Minibinder designs against a Halobacteriales acyl-CoA thioesterase

The target is an acyl-CoA thioesterase from Halobacteriales, possibly one domain of it.

Target sequence: MSQTEPFTTEIAVRYRDLDPENHVNNAVYGTYIEQARLTYLDHVLEKAADDSRVVIAHLSIDYQRPVTLSDESVAVTVRTTELNDSSIPMEFELRTSDGIAATGESVMVTVDEDGDPRPIPSAWRDRITSFEPAL

Starting minibinder: SNYYEEQRKLIELSIEIQNRIVDRLEAKIKEGDKFAAKAARRYIADLKDEIVFMEELLEELLASGKDSPEAIKEIMEMLEKLKERVNQ

The predicted pose of the binder on its target:
Amino acid sequence: MSQTEPFTTEIAVRYRDLDPENHVNNAVYGTYIEQARLTYLDHVLEKAADDSRVVIAHLSIDYQRPVTLSDESVAVTVRTTELNDSSIPMEFELRTSDGIAATGESVMVTVDEDGDPRPIPSAWRDRITSFEPAL
Amino acid sequence: SNYYEEQRKLIELSIEIQNRIVDRLEAKIKEGDKFAAKAARRYIADLKDEIVFMEELLEELLASGKDSPEAIKEIMEMLEKLKERVNQ
């Protein structure tokens, strides 16, 4: 499943996403990133996703342009940038027809039942490295 | 400008957008795209929650008396059709 183009998913803008200025609320960009990350993991890991739970240790978002309902959807590009012992840094780009609306970074950590970091499952490593040629 | 009229028009636009997205998902499923079927289930679940939110808001707009009842009811009908579509 090697991929030469970055993984991208479309996320619909909802009426309820809008603030009083009729722009997507800044906090909502984080939900678009979360949805895109879940779609990426579902696509890349398939059933192996059940091998571990995760928590998000870090999320940052740089806002560049407002998003409106007229944009209809946001194309979110997702890429794994590193595979550490227990953590998985990822990068995000949120685009509309007007260009880049925001960029983001997150760090996902594989955890055990107690919420403590655990090693990334070998199946996850295999599938992510097969999917991300630049790793 | 009339805030209530503006919100009604944004809800209408949202319904139109949601119908177009459902059209695209249905087309991909018809083509046999297994990822589209999985994506459609996730999208439909989120859309059902959005429909409930929009129904409640349209009822509040109607009860307010600050915008055309006829225009609001027309959008309620559009939303009901979308609701029927996603419940099939």

All structures shown here, and all effects on binding, are computed by a structure prediction model; none was measured in a laboratory.

1. What happens when L10F + L13I + R20M are made together on helix 1 of the starting design? There, binder Leu10 lies against the target's Tyr15, Asn22 and Leu69, Leu13 also rests on Leu69, and Arg20 forms a salt bridge with the target's Glu72. The combination is predicted to be strongly deleterious, so the starting design remains the current lead. The model doesn't settle on a reliable pose, so the new contacts can't be read. One certain loss is charge: methionine cannot pair with Glu72 as arginine does, though the three swaps can't be judged separately.

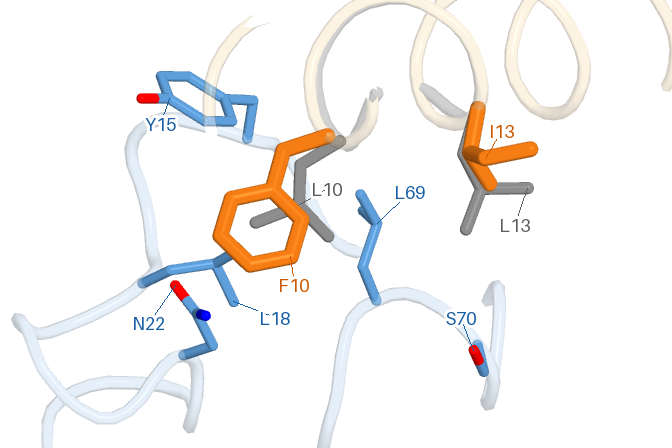
L10F and L13I laid onto the earlier design's pose, with the old side chains gray, the new ones orange and target residues including Tyr15, Asn22 and Leu69 blue. Here and below, any dashes link polar atoms that lie close in one sampled model; the text goes by what most predictions agree on, which may be fewer bonds.

2. Can helix 2 take two shorter side chains, E50D + L57V? Binder Glu50 forms a salt bridge with the target's Arg16, touches Arg14, and hydrogen-bonds to the backbone of Tyr15 and Arg16. Leu57 packs against Tyr15. The pair is predicted to bind better, and this mutant becomes the current lead. Asp50 still touches both arginines and bonds to the backbone of Arg16, while Val57 stays on Tyr15. Binder Met54 also reaches Tyr15, and Gln7 gains a hydrogen bond to Asn22. Keeping an acid beside two arginines probably suits the site, but the gain can't be assigned to either swap.

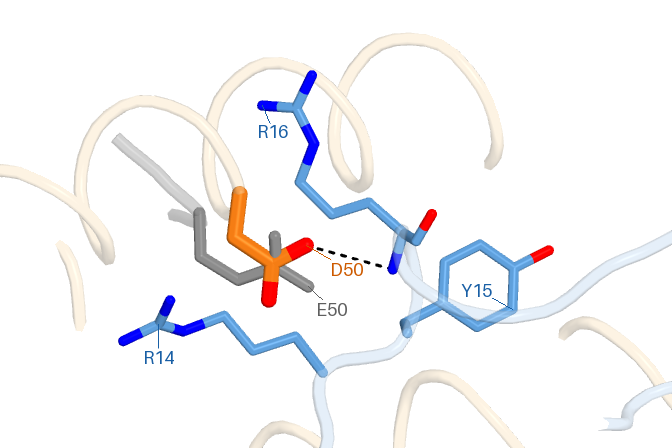
E50D beside the target's Arg14, Tyr15 and Arg16.

3. Does it matter which way a greasy side chain branches? L13I tests this alone on helix 1, where Leu13 packs on the target's Leu69. Predicted affinity decreases, and the current lead stays. Ile13 still covers Leu69, but binder Asp46, some way off on helix 2, loses its salt bridge with the target's Arg14. The two side chains are equally oily, so the difference in shape may be what counts.

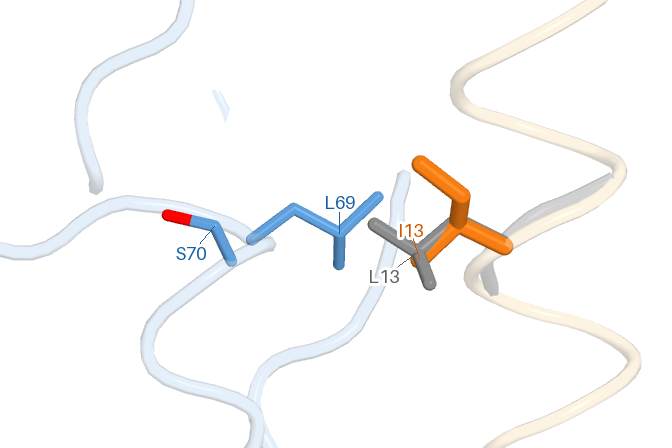
L13I beside the target's Leu69 and Ser70.

4. What if R20H + F53D change one charged and one aromatic contact? Binder Arg20 pairs with the target's Glu72, and Phe53, on helix 2, packs on Tyr15 and Arg16. The mutant is predicted to destabilize the complex severely; the lead is unchanged. Asp53 does form a salt bridge with Arg16, but His20 holds no steady contact, the pose shifts, and Leu10 and Leu13 both come away from Leu69. Binder Arg24 takes up Glu72 instead. The new salt bridge apparently doesn't make up for the lost packing, though which swap does more harm is unknown.

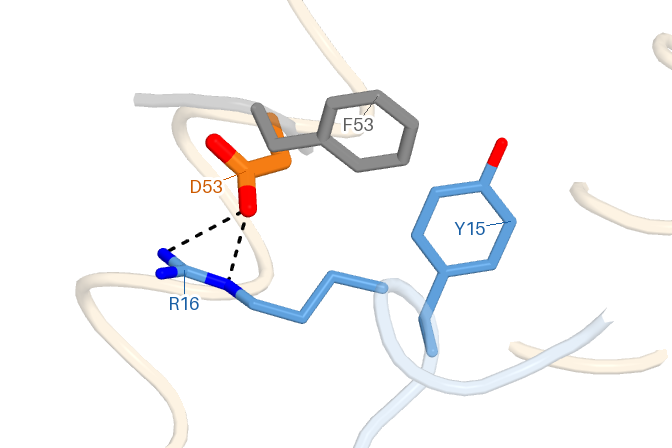
F53D beside the target's Tyr15 and Arg16.

5. How does the lead respond to L10I + D50N? Leu10 sits on the target's Tyr15, Asn22 and Leu69; Asp50 touches Arg14 and Arg16 and hydrogen-bonds to the backbone of Arg16. Together the swaps are predicted to be highly damaging, and the lead holds. Ile10 loses Leu69. Asn50 keeps the backbone bond and Arg14, but binder Lys38, Tyr43 and Asp46 each lose a contact. Asparagine is similar in size to aspartate but uncharged, so a weaker match to the arginines is a plausible part of the cause.

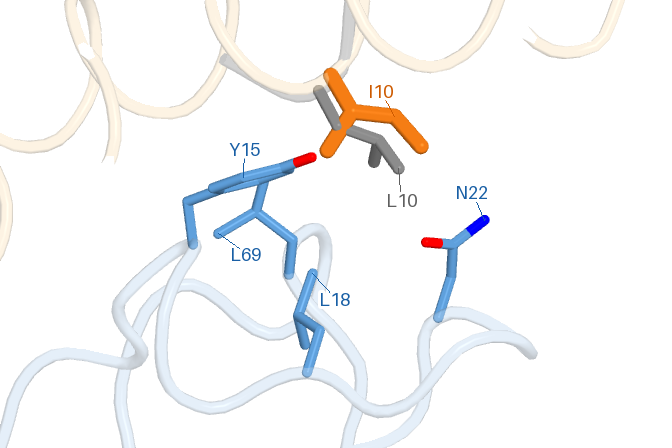
L10I beside target residues including Tyr15, Asn22 and Leu69.

6. What do K9E + I21T + K83E do? Lys9, on helix 1, and Lys83, on helix 3, have no steady target contact, while Ile21 packs on the target's Ala12. This mutant is predicted to be advantageous and becomes the current lead. Thr21 still covers Ala12, Glu83 now comes near Arg16, and Glu9 touches nothing. The pose shifts: binder Gln18 reaches Arg14 and Arg24 pairs with Glu10, while Lys38 gives up its salt bridge with Asp42. Placing a negative charge near Arg16 is a reasonable explanation, but the three swaps came as a set.

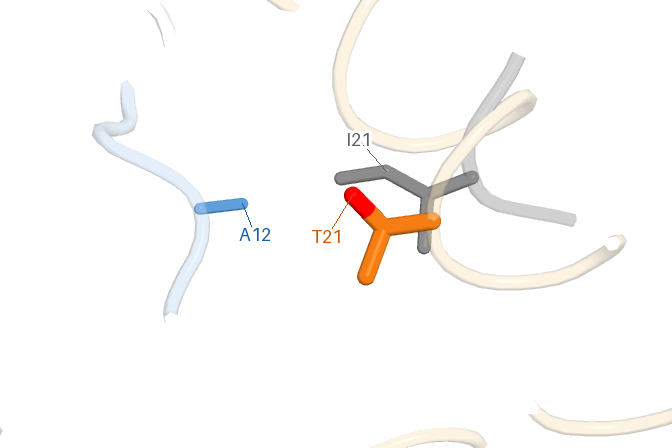
I21T beside the target's Ala12.

7. Can R24L + F35Y improve on that? Arg24, on helix 1, pairs with the target's Glu10, and Phe35, in the loop before helix 2, packs on Glu46 and Lys47. The mutant is predicted to bind much worse, so the lead stays. No dependable pose emerges, leaving the new contacts unknown. Leucine cannot carry the charge that paired with Glu10, which may contribute, but the effect of F35Y can't be separated.

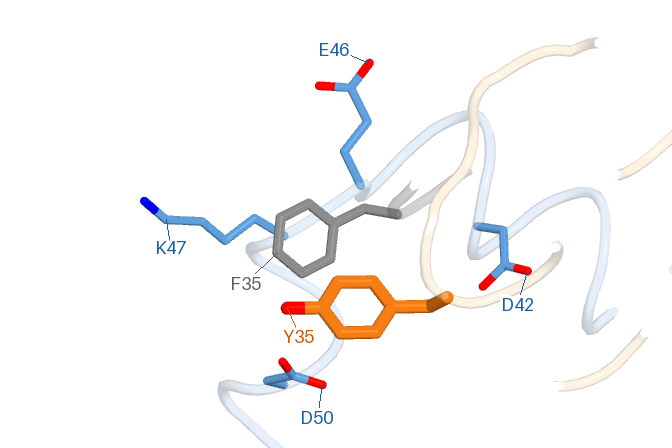
F35Y laid onto the earlier design's pose, near target residues including Asp42, Glu46 and Lys47.

8. What follows from E6L + A36E + Y43F? Glu6 hydrogen-bonds to the target's Asn22, and Ala36 only grazes Asp42 and His43. Tyr43, on helix 2, packs on Gln35 while its side chain hydrogen-bonds to the backbone of Ala12. Predicted affinity falls sharply, and the lead is kept. Leu6 and Glu36 hold nothing steadily. Phe43 packs on Glu10, Ile11, Ala12 and Ser73, but it has no hydroxyl with which to restore the lost hydrogen bond. That loss, with Glu6's, may outweigh the added packing.

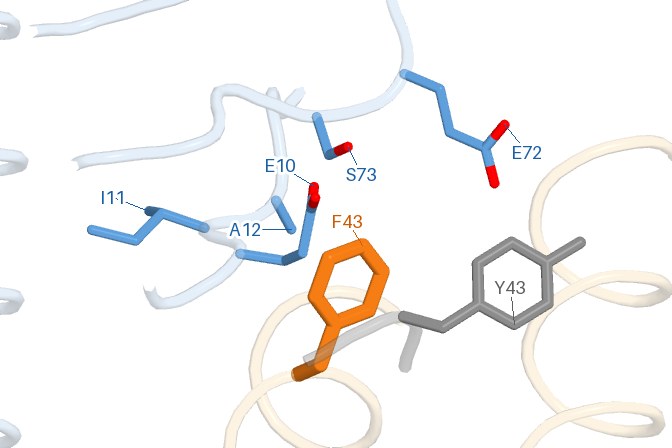
Y43F, with the old binder laid onto the new pose, beside target residues including Glu10, Ile11 and Ala12.

9. Is there room for a large aromatic at position 57? V57F is made alone, at a helix 2 site where Val57 has no steady contact in the current lead. The swap is predicted to be beneficial, and the mutant becomes the current lead. Phe57 packs on the target's Tyr15, and binder Phe53 and Met54 settle on Arg16, with Met54 also on Tyr15. Contacts to Arg14 from Asp46, Leu47 and Asp50 are lost. A bigger, aromatic side chain probably covers Tyr15 better than valine.

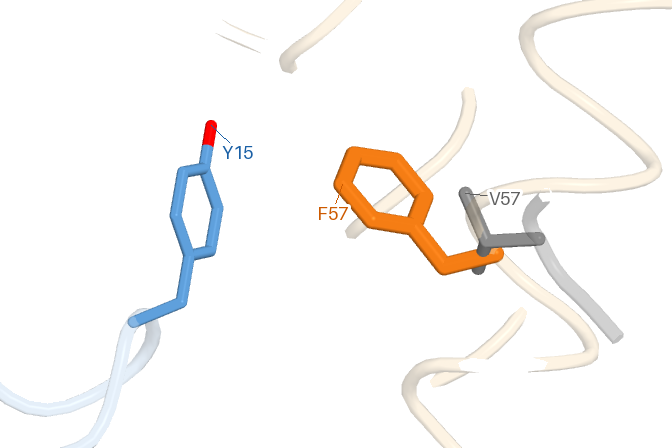
V57F beside the target's Tyr15.

10. What if R42Y + F53L reshape helix 2? Arg42 scarcely meets the target's Leu38, while Phe53 packs on Arg16. The pair is predicted to be very harmful, and the lead stays. Tyr42 finds no steady partner. Leu53 still packs on Arg16, yet binder Ala39 loses its backbone hydrogen bond to Gln35 and Met76 leaves Tyr15. Leucine lacks phenylalanine's flat ring, a possible factor, but the blame can't be divided.

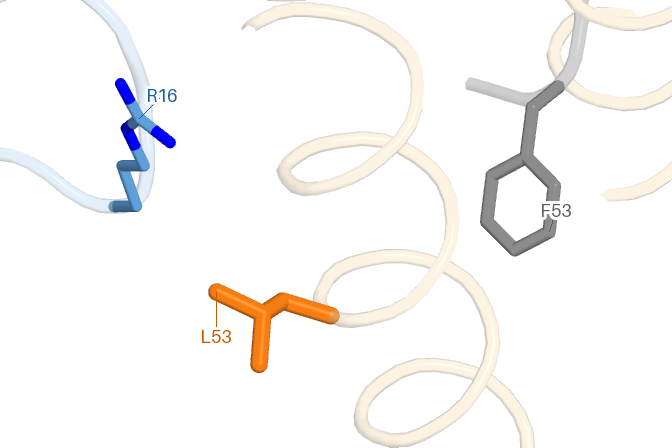
F53L, with the old binder laid onto the new pose, beside the target's Arg16.

11. Does position 24 need arginine in particular? R24K keeps the positive charge on helix 1, where Arg24 now has only a slight contact with the target's Glu10. The swap is predicted to be neutral, and the lead is retained. Lys24 makes no steady contact. With so little to lose and the charge preserved, that is unsurprising.

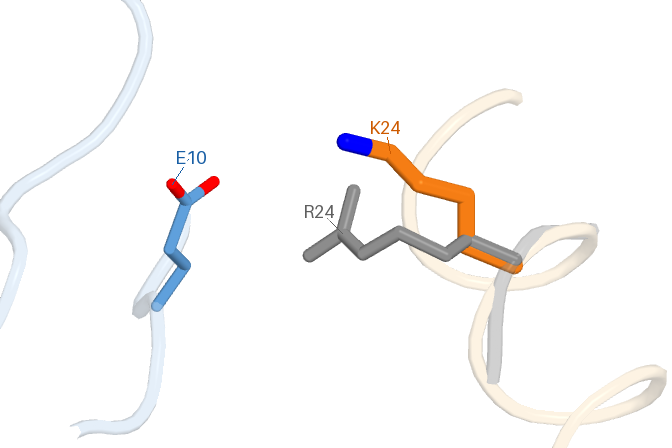
R24K beside the target's Glu10.

12. How does L47I + F53L + E83R fare? Leu47 lightly touches the target's Arg14, Phe53 packs on Arg16, and Glu83, on helix 3, forms a salt bridge with Arg16. The mutant is predicted to be severely destabilizing; the lead stands. Leu53 remains on Arg16, but Ile47 and Arg83 have no steady contact, and Gln18 leaves Arg14. Arg83 brings a positive charge towards another, which likely hurts, though the other two swaps may share the cost.

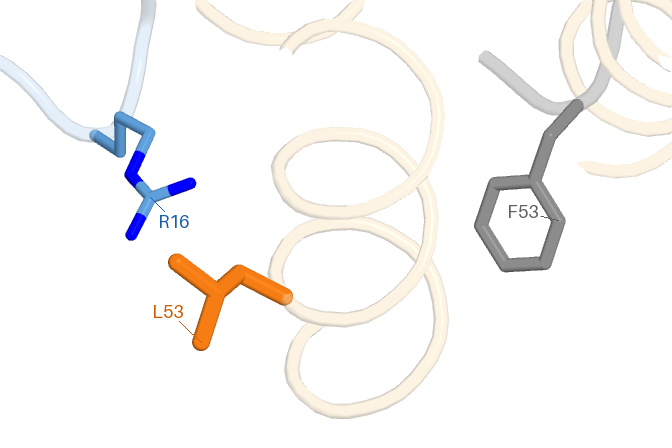
F53L, with the old binder laid onto the new pose, beside the target's Arg16.

13. Would the original isoleucine serve better at position 21 in the present lead? T21I restores it by itself; Thr21 packs on the target's Ala12. The mutant is predicted to bind worse, so threonine stays. Ile21 touches both Glu10 and Ala12, so it gains a contact, and the contacts don't explain the decline.

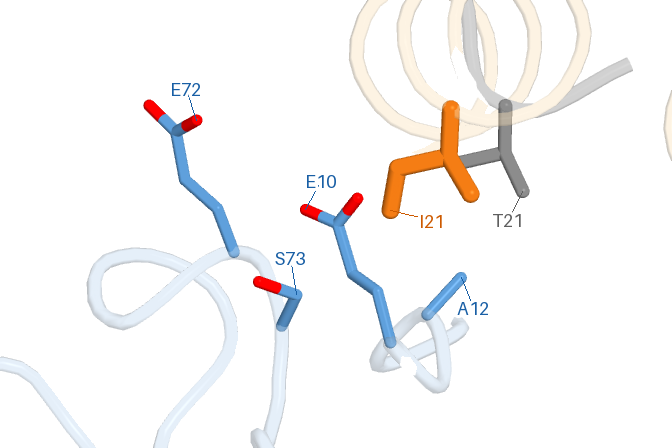
T21I beside target residues including Glu10 and Ala12.

14. Can R20H + F35K + A39R rework the charges? Arg20 pairs with the target's Glu72, and Phe35 packs on Lys47. Ala39 packs on Leu38 and Asp42, and its backbone hydrogen-bonds to Gln35 and Asp42. The result is predicted to be heavily damaging, with no change of lead. Arg39 gains a salt bridge with Asp42 and Lys35 moves to Glu46, but His20 has no steady contact and Ala39's backbone bonds are gone. Losing the charge pair with Glu72 may matter, but nothing here isolates it.

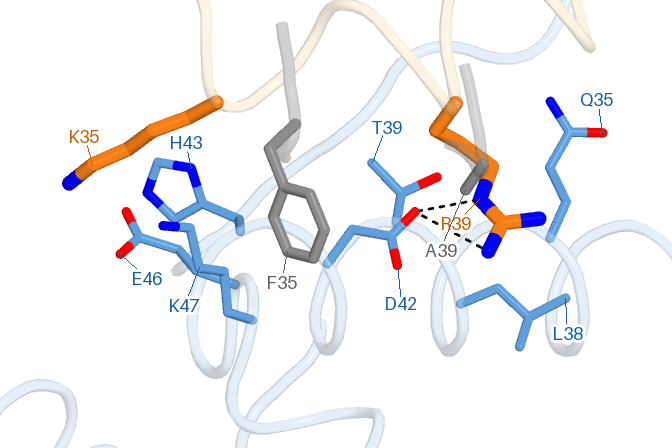
A39R and F35K beside target residues including Asp42, Glu46 and Lys47.

15. What do I11L + F35W + E83D change? Ile11 packs on the target's Tyr15, Phe35 on Lys47, and Glu83 pairs with Arg16. Predicted affinity decreases, and the lead remains. Leu11 stays on Tyr15 and Trp35 moves to His43, but Asp83 no longer makes the salt bridge. Aspartate has the same charge on a shorter side chain, so reach may be the problem. Phe53 and Met54 also leave Arg16, so other causes are possible.

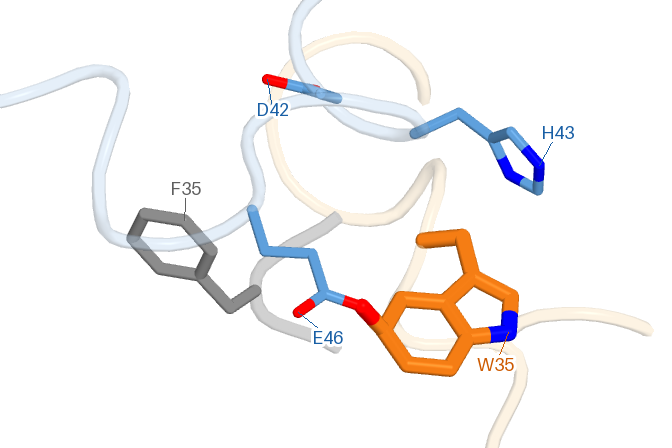
F35W, with the old binder laid onto the new pose, beside the target's Asp42, His43 and Glu46.

16. And Q18S + D50Q? Gln18 packs on the target's Arg14, and Asp50 forms a salt bridge with Arg16. This mutant is predicted to be deleterious, and the lead is unchanged. Ser18, being smaller, has no steady contact. Gln50 packs on both arginines but is uncharged, so it cannot replace the salt bridge. The pose also shifts, and Thr21 leaves Ala12.

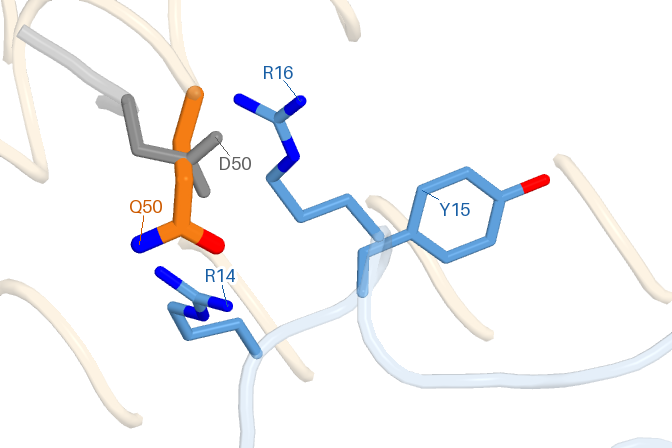
D50Q beside the target's Arg14, Tyr15 and Arg16.

17. Does D50N + F53Y do any better? Asp50 pairs with the target's Arg16, on which Phe53 also packs. The pair is predicted to weaken binding greatly, and the lead persists. Asn50 makes only slight contact with Arg14 and Arg16, Tyr53 makes none that lasts, and Phe57 leaves Tyr15. The missing negative charge is a likely contributor, but F53Y may be another.

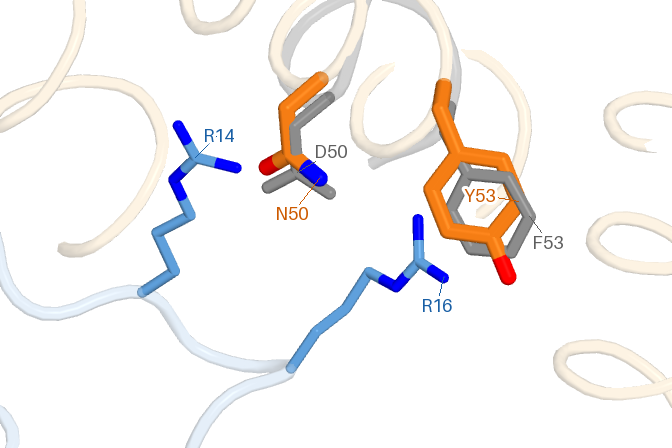
D50N and F53Y beside the target's Arg14 and Arg16.

18. What about A36E + Y43H + L47D? Ala36 and Leu47 have only slight contacts, with the target's Asp42 and Glu46 and with Arg14 respectively. Tyr43 packs on Ile11 and Gln35 and hydrogen-bonds through its side chain to the backbone of Ala12. The complex is predicted to be much less stable, and the lead stays. Asp47 gains a salt bridge with Arg14 and Glu36 packs on Thr39, yet His43 barely meets Gln35. Losing Tyr43's packing and hydrogen bond could outweigh both gains, though the swaps were not separated.

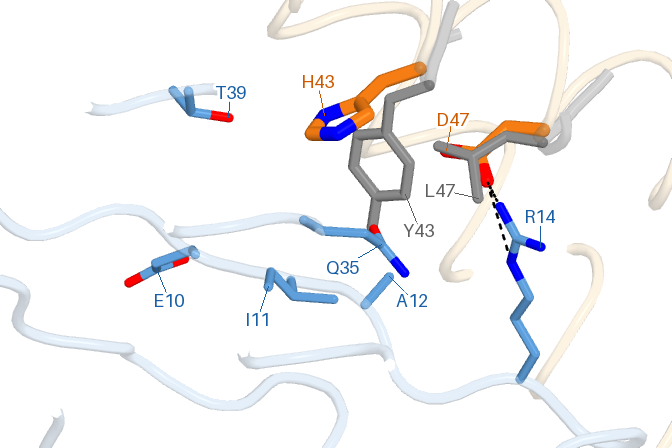
Y43H and L47D beside target residues including Ala12, Arg14 and Gln35.

19. What does D50Q do on its own? Asp50 still holds its salt bridge with the target's Arg16. The single swap is predicted to be very damaging, and the lead is final. Gln50 packs on Arg14 and Arg16, but the pose shifts, and Gln18 and Thr21 lose their contacts with Arg14 and Ala12. Touching the arginines without a negative charge seems not to be enough.

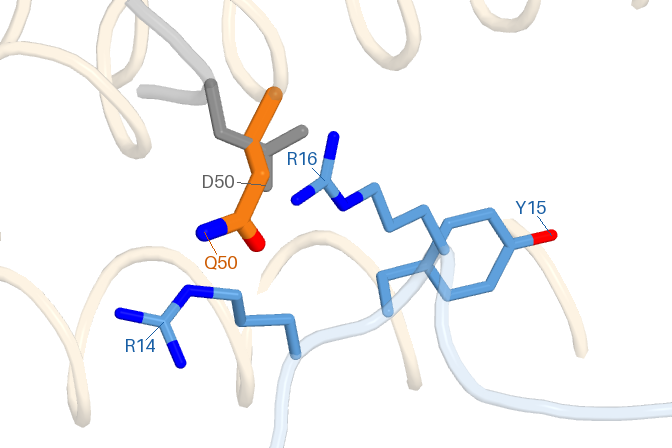
D50Q beside the target's Arg14, Tyr15 and Arg16.

The overall best is therefore the mutant from the ninth question, which carries K9E + I21T + E50D + L57F + K83E and is predicted to bind far better than the starting design.

Final design: SNYYEEQRELIELSIEIQNRTVDRLEAKIKEGDKFAAKAARRYIADLKDDIVFMEEFLEELLASGKDSPEAIKEIMEMLEKLEERVNQ

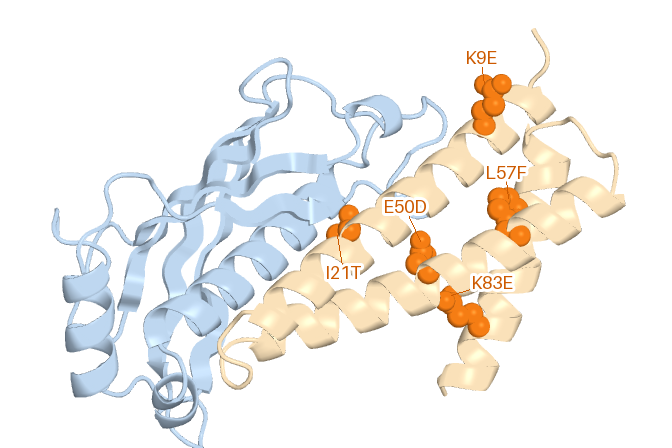
The whole final complex, with the target pale blue, the binder pale orange and the side chains that differ from the start as orange spheres.

What, then, does this target want from a binder? The predictions favor an acid at position 50, facing Arg14 and Arg16: asparagine and glutamine both fare worse there, and glutamine does so even alone. Whether aspartate beats glutamate is not isolated. Position 57 favors phenylalanine over valine, against Tyr15. Position 13 favors leucine over isoleucine, on Leu69, and position 21 favors threonine over isoleucine, beside Ala12, for reasons the contacts don't show. Position 24 accepts arginine or lysine.

Other preferences are less certain, because the swaps came in groups. Arginine at 20 pairs with Glu72, glutamate at 83 pairs with Arg16, phenylalanine at 53 packs on Arg16, tyrosine at 43 bonds to the backbone of Ala12, and leucine at 10 covers Tyr15 and Leu69. Every mutant that changes one of these is predicted to be worse, so they are best kept until tested singly. The main things to avoid are removing the negative charge at 50 and, more tentatively, putting a positive one at 83 or giving up the charge at 20. A new salt bridge is no guarantee either: those gained at 39, 47 and 53 all appear in mutants predicted to be much worse.